# Mutations in a minibinder designed against a bdelloid DUF488 domain-containing protein

Target, a DUF488 domain-containing protein from Bdelloidea (possibly a single domain of it): MLPTIYTIGHSSHDLSTFFSYLKRYNIDQIIDIRRSPRSTNYPHFNIDQLKEECLLPRSSFKYIFYGDILGGRRHRRHKSIGNLNNGLLDSDLHGYADHMQRIEFHQIVNELVLSSSSSSLVLMCSENNPEQCHRSLLADYLCLIHHINVVHILFNGEICVHHINLLAKVNDDNNSCIYPGISLI

Starting minibinder, 65 residues: MSDEEVLVKLVTLSDSEFERFARKNASNLTAQIAKTFEKLIDSSPDPDRYQQRLELLKAYVEQNQ

Backbone model:
Amino acid sequence: MLPTIYTIGHSSHDLSTFFSYLKRYNIDQIIDIRRSPRSTNYPHFNIDQLKEECLLPRSSFKYIFYGDILGGRRHRRHKSIGNLNNGLLDSDLHGYADHMQRIEFHQIVNELVLSSSSSSLVLMCSENNPEQCHRSLLADYLCLIHHINVVHILFNGEICVHHINLLAKVNDDNNSCIYPGISLI
Amino acid sequence: MSDEEVLVKLVTLSDSEFERFARKNASNLTAQIAKTFEKLIDSSPDPDRYQQRLELLKAYVEQNQ
């Protein structure tokens, strides 16, 4: 049976709804993958508030911030090494896919994969729709490289299984996920 | 918008976004785009997930000749 990792966007949920969904799927750990762990509109999802909530005696959740390495909003770093990710038209997603090639990214993902064998993890970002969020690229990586079963918790609390982006391919040189351009046939 | 960019949109959009995009860009949907999309989904782990998209694409291509 493949290991499972969940994802969720905090969106406009209140905390009670958010935690009720996590409890429904027996989540142990909240892995925050936001580059900036703050929301002006929903401050109960700011890092300090979430840490406080998870430290309460009745809480069953552990909060971990990995946004420094796994967070979105990335510029291209290695333009001189070629454009491995020209299939991604959105600049931030392209930059994130370039960032996914870094050793530091691989190391943190390996830690997540190891943790997923003993704990139930949810990767948290702000966006409701995973396809509008860097978490979809991270999910591709987890599925394609590590054979993780990735499951998205939707706004209504239902789940759907992650479908790997049709553009995604394995880069055999570094065993990473890339998104090359498409040639018409 | 290039044919390659159209293909990327057809792959990455949600189902509701796909339908709006295809309708808005119907005149840009070509037989070559549909053939390439079909090959992509045939080699994917779950081709059935995209069959409705493929059927929509083929219908728009037929309208364009």
């Amino acid at each position: 049976m493949l290991p499972t990792i969940y994802t969720i966007g905090h969106s406009s949920h209140d905390l009670s709804t958010f935690f009720s969904y996590l409890k429904r799927y027996n989540i142990d750990q909240i892995i925050d993958i936001r580059r900036s762990p703050r929301s002006t509109n929903y401050p109960h999802f700011n890092i300090d508030q979430l840490k406080e909530e998870c430290l309460l005696p009745r809480s069953s959740f552990k909060y971990i911030f990995y946004g420094d390495i796994l967070g979105g909003r990335r510029h291209r770093r290695h333009k001189s090494i070629g454009n491995l990710n020209n299939g991604l038209l959105d600049s931030d997603l392209h930059g994130y896919a370039d960032h996914m090639q870094r050793i530091e990214f691989h190391q943190i993902v390996n830690e997540l994969v190891l943790s997923s064998s003993s704990s139930s993890l949810v990767l948290m970002c702000s966006e409701n729709n995973p396809e509008q969020c860097h978490r979809s690229l991270l999910a591709d990586y987890l599925c394609l490289i590590h054979h993780i079963n990735v499951v998205h918790i939707l706004f209504n609390g239902e789940i759907c299984v992650h479908h790997i982006n049709l553009l995604a391919k394995v880069n055999d040189d570094n065993n990473s996920c890339i998104y090359p351009g498409i040639s018409l046939i | 918008m290039s044919d390659e960019e159209v293909l990327v949109k057809l792959v990455t959009l949600s189902d509701s976004e796909f339908e709006r995009f295809a309708r808005k860009n119907a005149s840009n949907l070509t037989a070559q785009i549909a053939k390439t999309f079909e090959k992509l989904i045939d080699s994917s782990p779950d081709p059935d997930r995209y069959q409705q998209r493929l059927e929509l694409l083929k219908a728009y291509v037929e309208q364009n000749q």

The starting binder covered a largely hydrophobic site formed by target loops. Its first helix lay against target Gly87, Leu89, Leu166, Leu167, Ile182 and Leu184, and its third against the target's C-terminal Ile182, Leu184 and Ile185. Its second and fourth helices reached a more polar edge comprising target Glu131, Gln132 and His163.

All structures and binding outcomes described here were computed, not measured. Each variant was made from, and compared with, the best design up to that point, termed the reference. Mutations were always in the binder, and all residues numbered above 65 belong to the target.

## 1. Glutamate at position 43

Glutamate in place of Ser43 left predicted affinity essentially unchanged. Neither side chain made a persistent target contact from this position in helix 3, so the added charge presumably faced solvent. The starting design remained the reference.

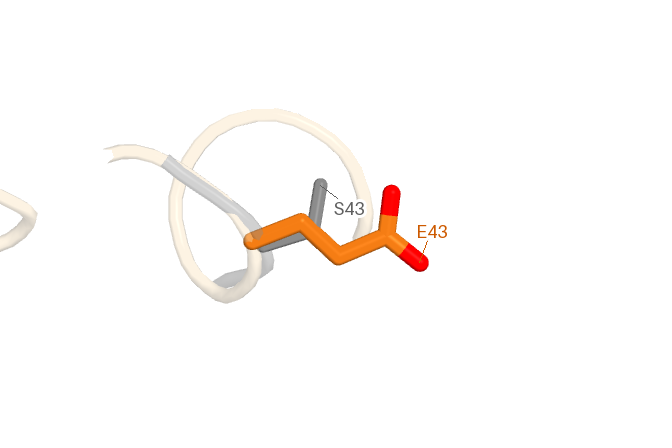
Glutamate in place of binder Ser43, with no target residue near enough to be drawn; close-ups show the old side chain in gray, the new one in orange and target residues in blue. Dashes in these pictures mark polar contacts in a single prediction; the description keeps to bonds found in a majority of the models.

## 2. Serine at position 12 and tyrosine at position 32

Serine in place of Thr12, with tyrosine in place of Gln32, ranked far worse, and the binder could not be placed reliably. Thr12 in helix 1 had only grazed target Glu131 and Asn165. Gln32 in helix 3 had rested against target Leu184 and Ile185 and hydrogen-bonded to the Ile185 backbone. A rigid ring may have been unable to reproduce that bond, although the two effects were not separated.

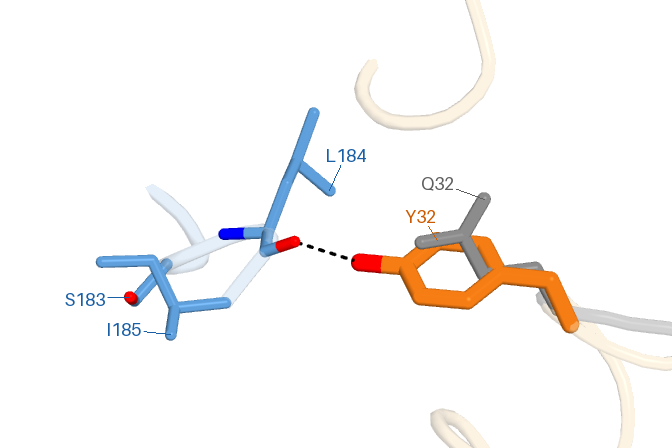
Tyrosine in place of binder Gln32, with target Ser183, Leu184 and Ile185.

## 3. Aspartate at position 17 and valine at position 41

Aspartate in place of Glu17 and valine in place of Ile41 were together computed to be neutral. The shorter acid in helix 2 lost the hydrogen bond to target Gln132, while Val41 in helix 3 brushed target Leu166 as isoleucine had. Binder Glu4 also lost contact with target Leu184. Neither lost interaction appeared essential, and the reference was kept.

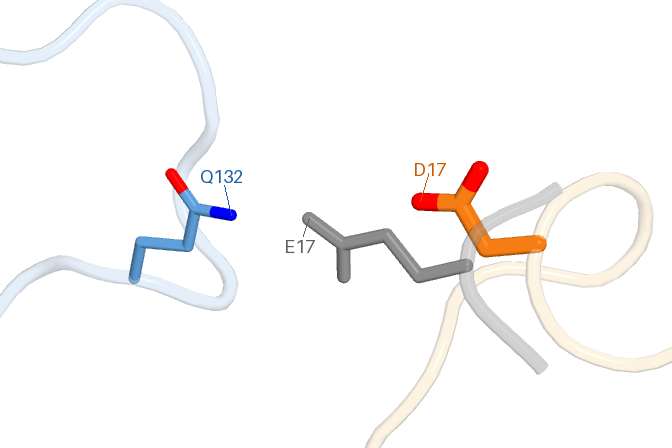
Aspartate in place of binder Glu17, with target Gln132.

## 4. Glycine at position 13 and asparagine at position 49

Predicted affinity decreased with glycine in place of Leu13 and asparagine in place of Arg49, and the binding mode became uncertain. Arg49 in helix 4 had formed a salt bridge with target Glu131 and lain against His163, contacts that a short, neutral amide would struggle to maintain. Leu13 had made little target contact, but glycine could have loosened its loop.

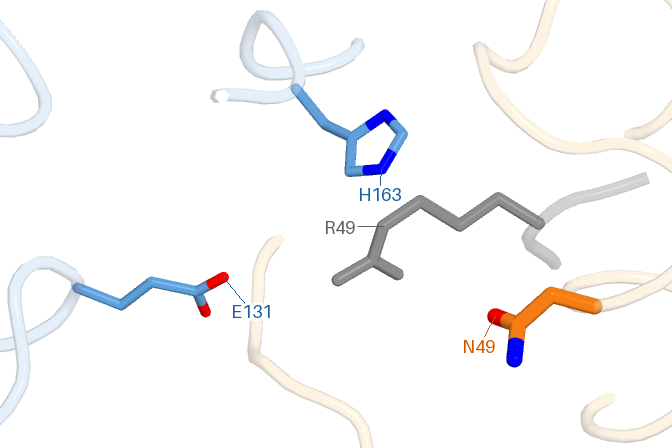
Asparagine in place of binder Arg49, with target Glu131 and His163.

## 5. Serine at position 35 and threonine at position 46

Serine in place of Lys35, combined with threonine in place of Asp46, was computed to be unfavorable. No dependable complex emerged. The long side chain of Lys35 in helix 3 had leaned on target Ile185, whereas the loop residue Asp46 had only skimmed target His163. These modest contacts did not clearly explain the result.

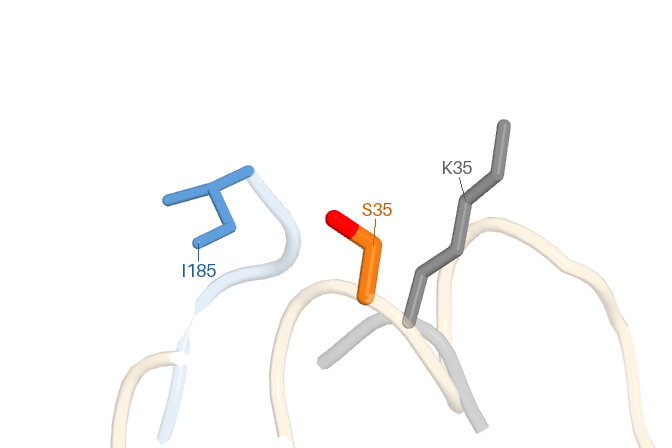
Serine in place of binder Lys35, with target Ile185.

## 6. Phenylalanine at position 36 and serine at position 49

The variant with phenylalanine in place of Thr36 and serine in place of Arg49 ranked worse and had no well-defined orientation on the target. Thr36 in helix 3 had contacted target Leu184 and hydrogen-bonded to the Ile185 backbone. Phenylalanine might have crowded this segment, and serine was probably too short to cover target His163. Either could have been responsible.

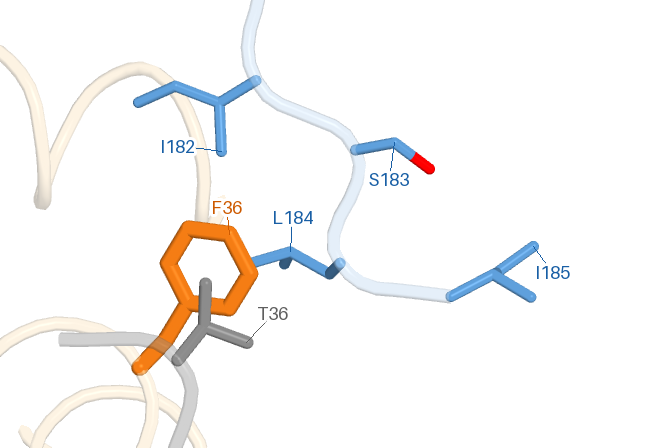
Phenylalanine in place of binder Thr36, with target Ile182, Ser183, Leu184 and Ile185.

## 7. Proline at position 3 and valine at position 36

With proline in place of Asp3 and valine in place of Thr36, predicted affinity decreased and the docking was unreliable. Both original residues had touched target Leu184. Proline could have altered the start of helix 1, while valine preserved the shape of threonine but lacked its hydrogen-bonding hydroxyl. The pair left the cause unresolved.

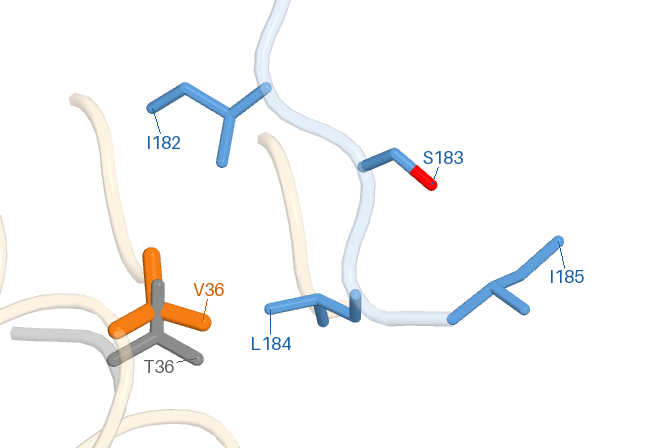
Valine in place of binder Thr36, with target Ile182, Ser183, Leu184 and Ile185.

## 8. Phenylalanine at position 7

Phenylalanine in place of Leu7 ranked level with the reference. The ring kept the helix 1 contact with target Ile182 and extended to Leu184, and binder Leu40 came against target Leu166. The position evidently had room for a larger hydrophobic group, but the added contacts brought no clear gain, and leucine was retained.

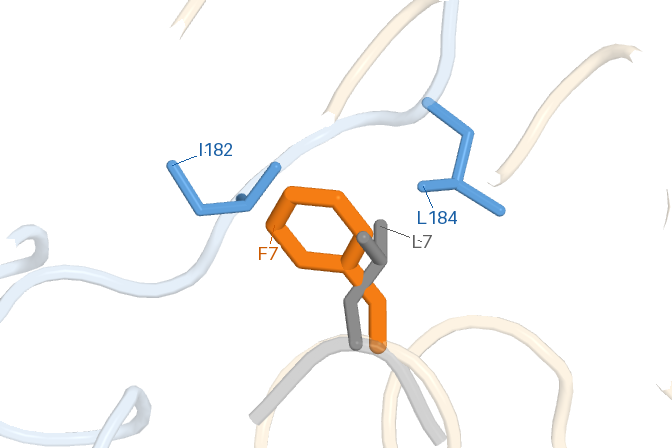
Phenylalanine in place of binder Leu7, with target Ile182 and Leu184.

## 9. Valine at position 36 and tyrosine at position 49

Valine in place of Thr36, with tyrosine in place of Arg49, was computed to be favorable and became the reference. Val36 still met target Leu184, and Tyr49 lay against target His163, a plausible partner for an aromatic ring. The Glu131 salt bridge was lost, as were both hydrogen bonds to target Ile185 and its contacts with binder Lys35 and Lys39.

In exchange, binder Ser43 and Asp46 hydrogen-bonded to target Lys169 and His163, respectively, and binder Pro45 met target Ile164. The interface thus seemed to shift from the target's terminus toward His163. Valine had also been present in the poorer variant 7, so the benefit may have depended on tyrosine or on the absence of Pro3.

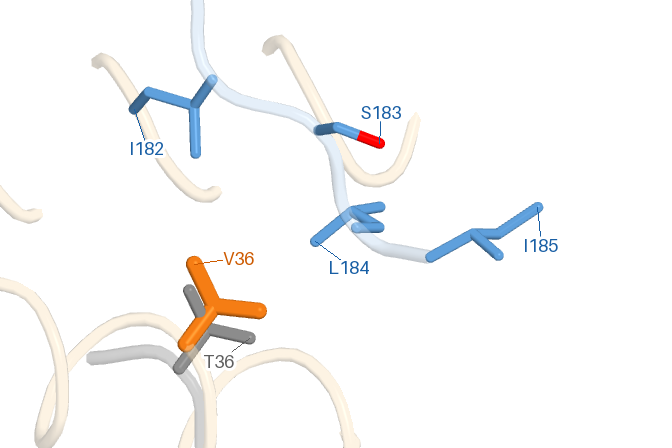
Valine in place of binder Thr36, with target Ile182, Ser183, Leu184 and Ile185.

## 10. Phenylalanine at position 12

Phenylalanine in place of Thr12 increased predicted affinity and was carried forward. Threonine had made only glancing contacts with target Glu131, Gln132 and Asn165, whereas the ring settled against Leu88, Asn165 and Leu167. Binder Leu40 also gained contact with target Leu167. The large nonpolar side chain probably buried a leucine-rich surface that threonine had been too small to cover.

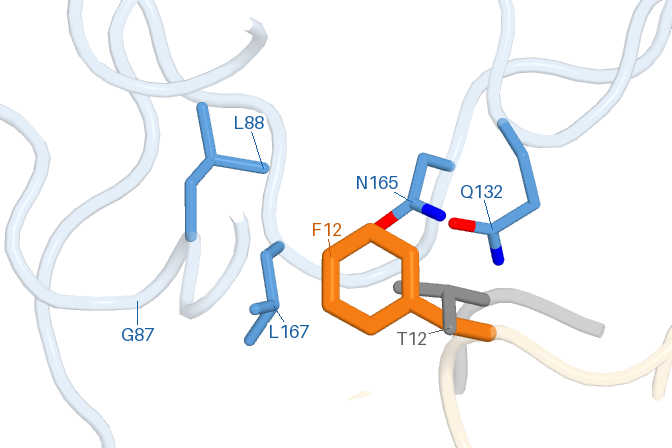
Phenylalanine in place of binder Thr12, with target Gly87, Leu88, Gln132, Asn165 and Leu167.

## 11. Serine at position 8 and alanine at position 11

Serine in place of Val8 and alanine in place of Val11 together ranked better, giving a new reference. Both helix 1 residues gave up contacts: Ser8 left target Leu89 and only skirted Gly87, Leu167 and Ile182, while Ala11 kept Leu167 but lost Leu166. Binder Leu40 also parted from target Leu167.

However, binder Glu5 and Lys9 now lay against target Leu89, and Phe12 reached target Leu93. Smaller side chains may have let the helix sit closer and the ring sink deeper, although neither mutation was tested alone.

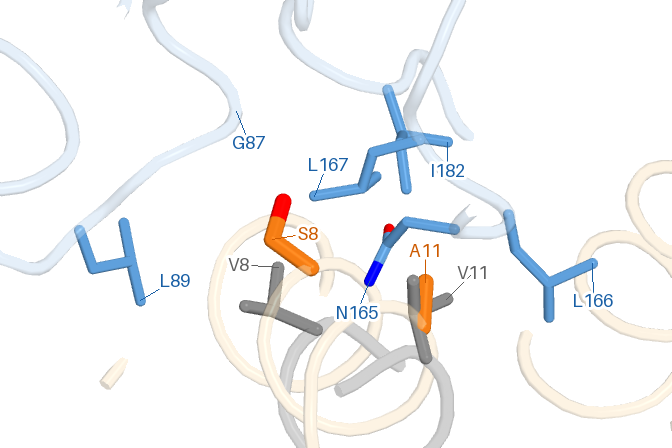
Serine and alanine in place of binder Val8 and Val11, with target Gly87, Leu89, Asn165, Leu166, Leu167 and Ile182.

## 12. Serine at position 12 and phenylalanine at position 40

Predicted affinity decreased sharply with serine in place of Phe12 and phenylalanine in place of Leu40. Phe12 had nestled among target Leu88, Leu93, Leu137, Asn165 and Leu167, with a backbone hydrogen bond to Asn165; serine merely grazed Leu167. Binder Glu5, Ser14 and Gln32 also lost interactions. Phe40 in helix 3 engaged target Leu166, Leu167 and Ile182 more fully than leucine had, but apparently could not compensate for the vacated pocket.

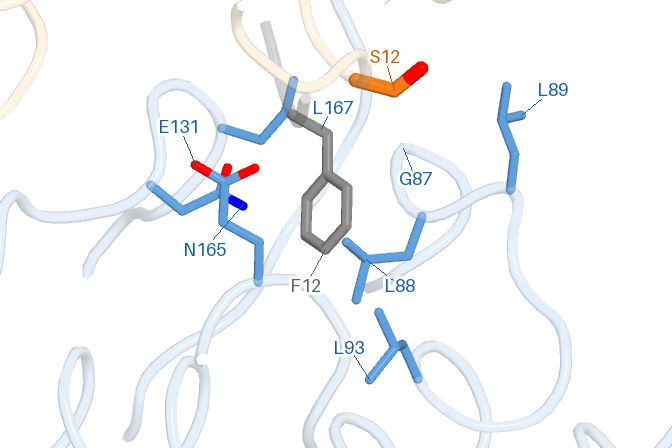
Serine in place of binder Phe12, with target Gly87, Leu88, Leu89, Leu93, Glu131, Asn165 and Leu167.

## 13. Lysine at position 17 and glutamate at position 43

Lysine in place of Glu17, with glutamate in place of Ser43, was computed to be neutral and was not adopted. The hydrogen bond to target Gln132 dwindled to a slight contact, and Glu43 lost serine's marginal contact with target Lys169. Binder Ser14 gained a hydrogen bond to target Glu131. As in variants 1 and 3, these positions seemed tolerant of change.

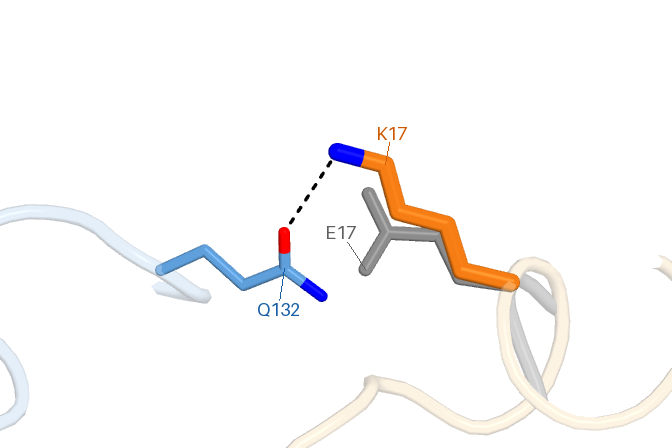
Lysine in place of binder Glu17, with target Gln132.

## 14. Proline at position 14

Proline in place of Ser14 ranked about the same as the reference, which was retained. Both residues rested against target Glu131 from the loop following helix 1. That contact apparently needed no hydroxyl, and the loop accommodated the more constrained backbone.

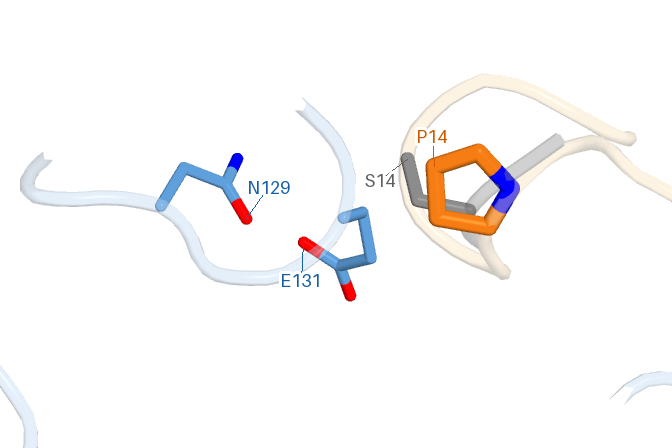
Proline in place of binder Ser14, with target Asn129 and Glu131.

## 15. Isoleucine at position 5 and arginine at position 32

Predicted affinity changed little with isoleucine in place of Glu5 and arginine in place of Gln32, and neither was kept. Despite its hydrophobicity, Ile5 in helix 1 made less contact with target Leu89 than glutamate had. Arg32, also a flexible hydrogen-bond donor, preserved glutamine's contact with target Leu184 and the bond to its backbone. Binder Leu7 gained contact with Leu184, while binder Glu17 came near the like-charged target Glu131, so small effects may have cancelled.

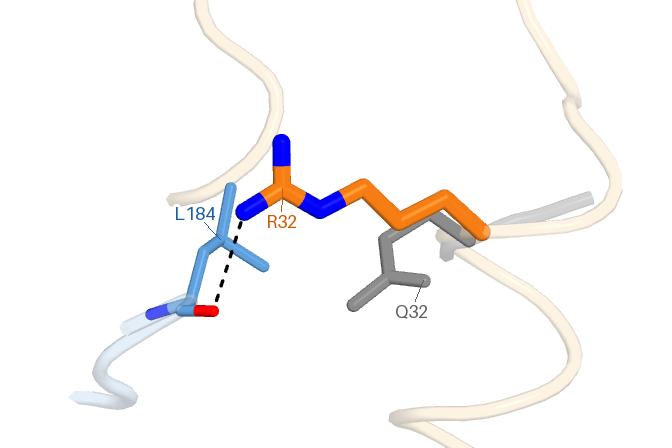
Arginine in place of binder Gln32, with target Leu184.

## 16. Isoleucine at position 5 and valine at position 50

Isoleucine in place of Glu5, paired with valine in place of Tyr50, was computed to be strongly unfavorable, leaving no trustworthy placement. Tyr50 in helix 4 had covered target Leu166 and hydrogen-bonded to the Ile164 backbone; valine offered neither that reach nor a hydroxyl. Because Ile5 had been tolerated in variant 15, the loss of tyrosine was the likelier cause.

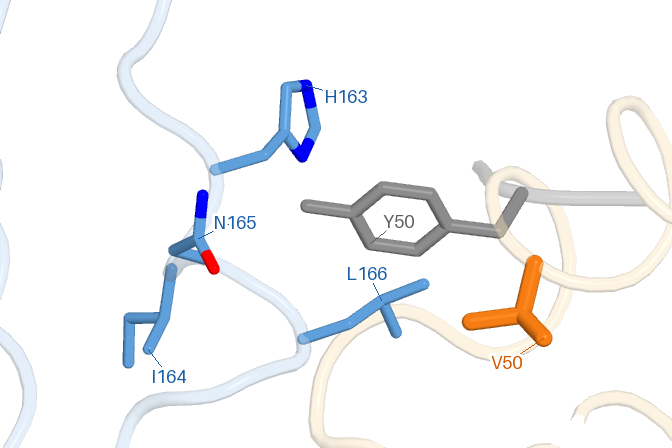
Valine in place of binder Tyr50, superposed on the reference pose, with target His163, Ile164, Asn165 and Leu166.

## 17. Serine at position 12

Serine in place of Phe12, on its own, ranked far worse, and the complex could not be modelled with confidence. This mutation removed the ring seated among target Leu88, Leu93, Leu137 and Leu167. Together with variant 10, it supported a role for Phe12 as a hydrophobic anchor that a small polar residue could not replace.

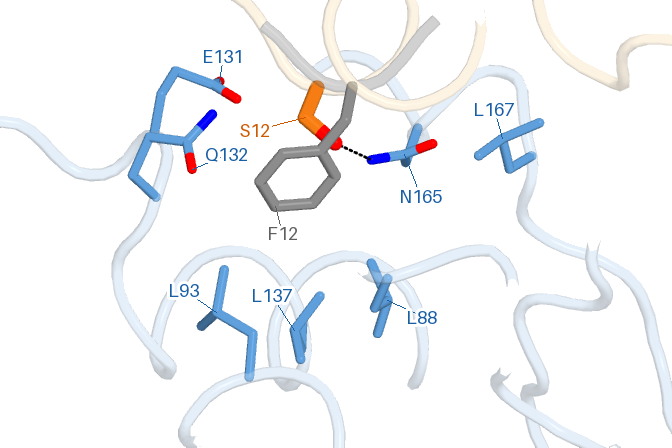
Serine in place of binder Phe12, with target Leu88, Leu93, Glu131, Gln132, Leu137, Asn165 and Leu167.

## Final design and requirements of the site

Variant 11 was the best design overall, carrying Ser8, Ala11, Phe12, Val36 and Tyr49. It ranked far better than the starting binder, and its interface was predicted with confidence.

Final sequence: MSDEEVLSKLAFLSDSEFERFARKNASNLTAQIAKVFEKLIDSSPDPDYYQQRLELLKAYVEQNQ

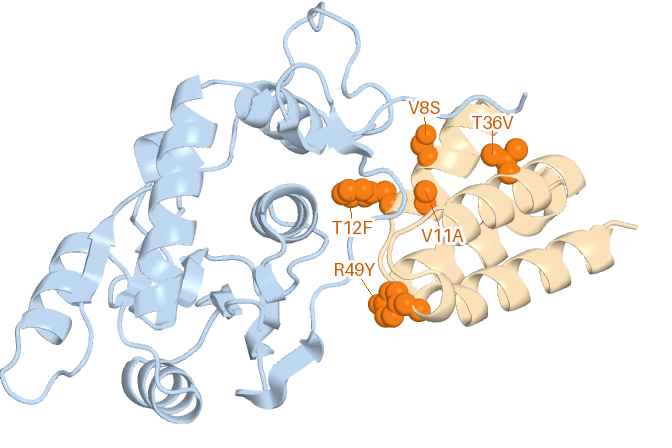
The final complex, with the target in pale blue, the binder in pale orange and side chains that differ from the start as orange spheres.

The predictions most clearly favored a large hydrophobic ring at binder position 12, filling the pocket formed by target Leu88, Leu93, Leu137 and Leu167, with small neighbors at positions 8 and 11. Paired mutations also pointed to tyrosine at position 50, spanning target Leu166 and the Ile164 backbone, and to tyrosine at 49 against target His163, accompanied by valine at 36 against Leu184. Around the target's C-terminal segment, a hydrophobic residue at 7 and a flexible hydrogen-bond donor at 32 were compatible with predicted binding.

Positions 14, 17 and 43 tolerated the changes tried, and the Glu131 salt bridge and the bonds to Ile185 appeared dispensable. The predictions argued most firmly against a small polar residue at 12 and, less directly, against short side chains at 49 and 50 or aromatic ones at 32 and 36.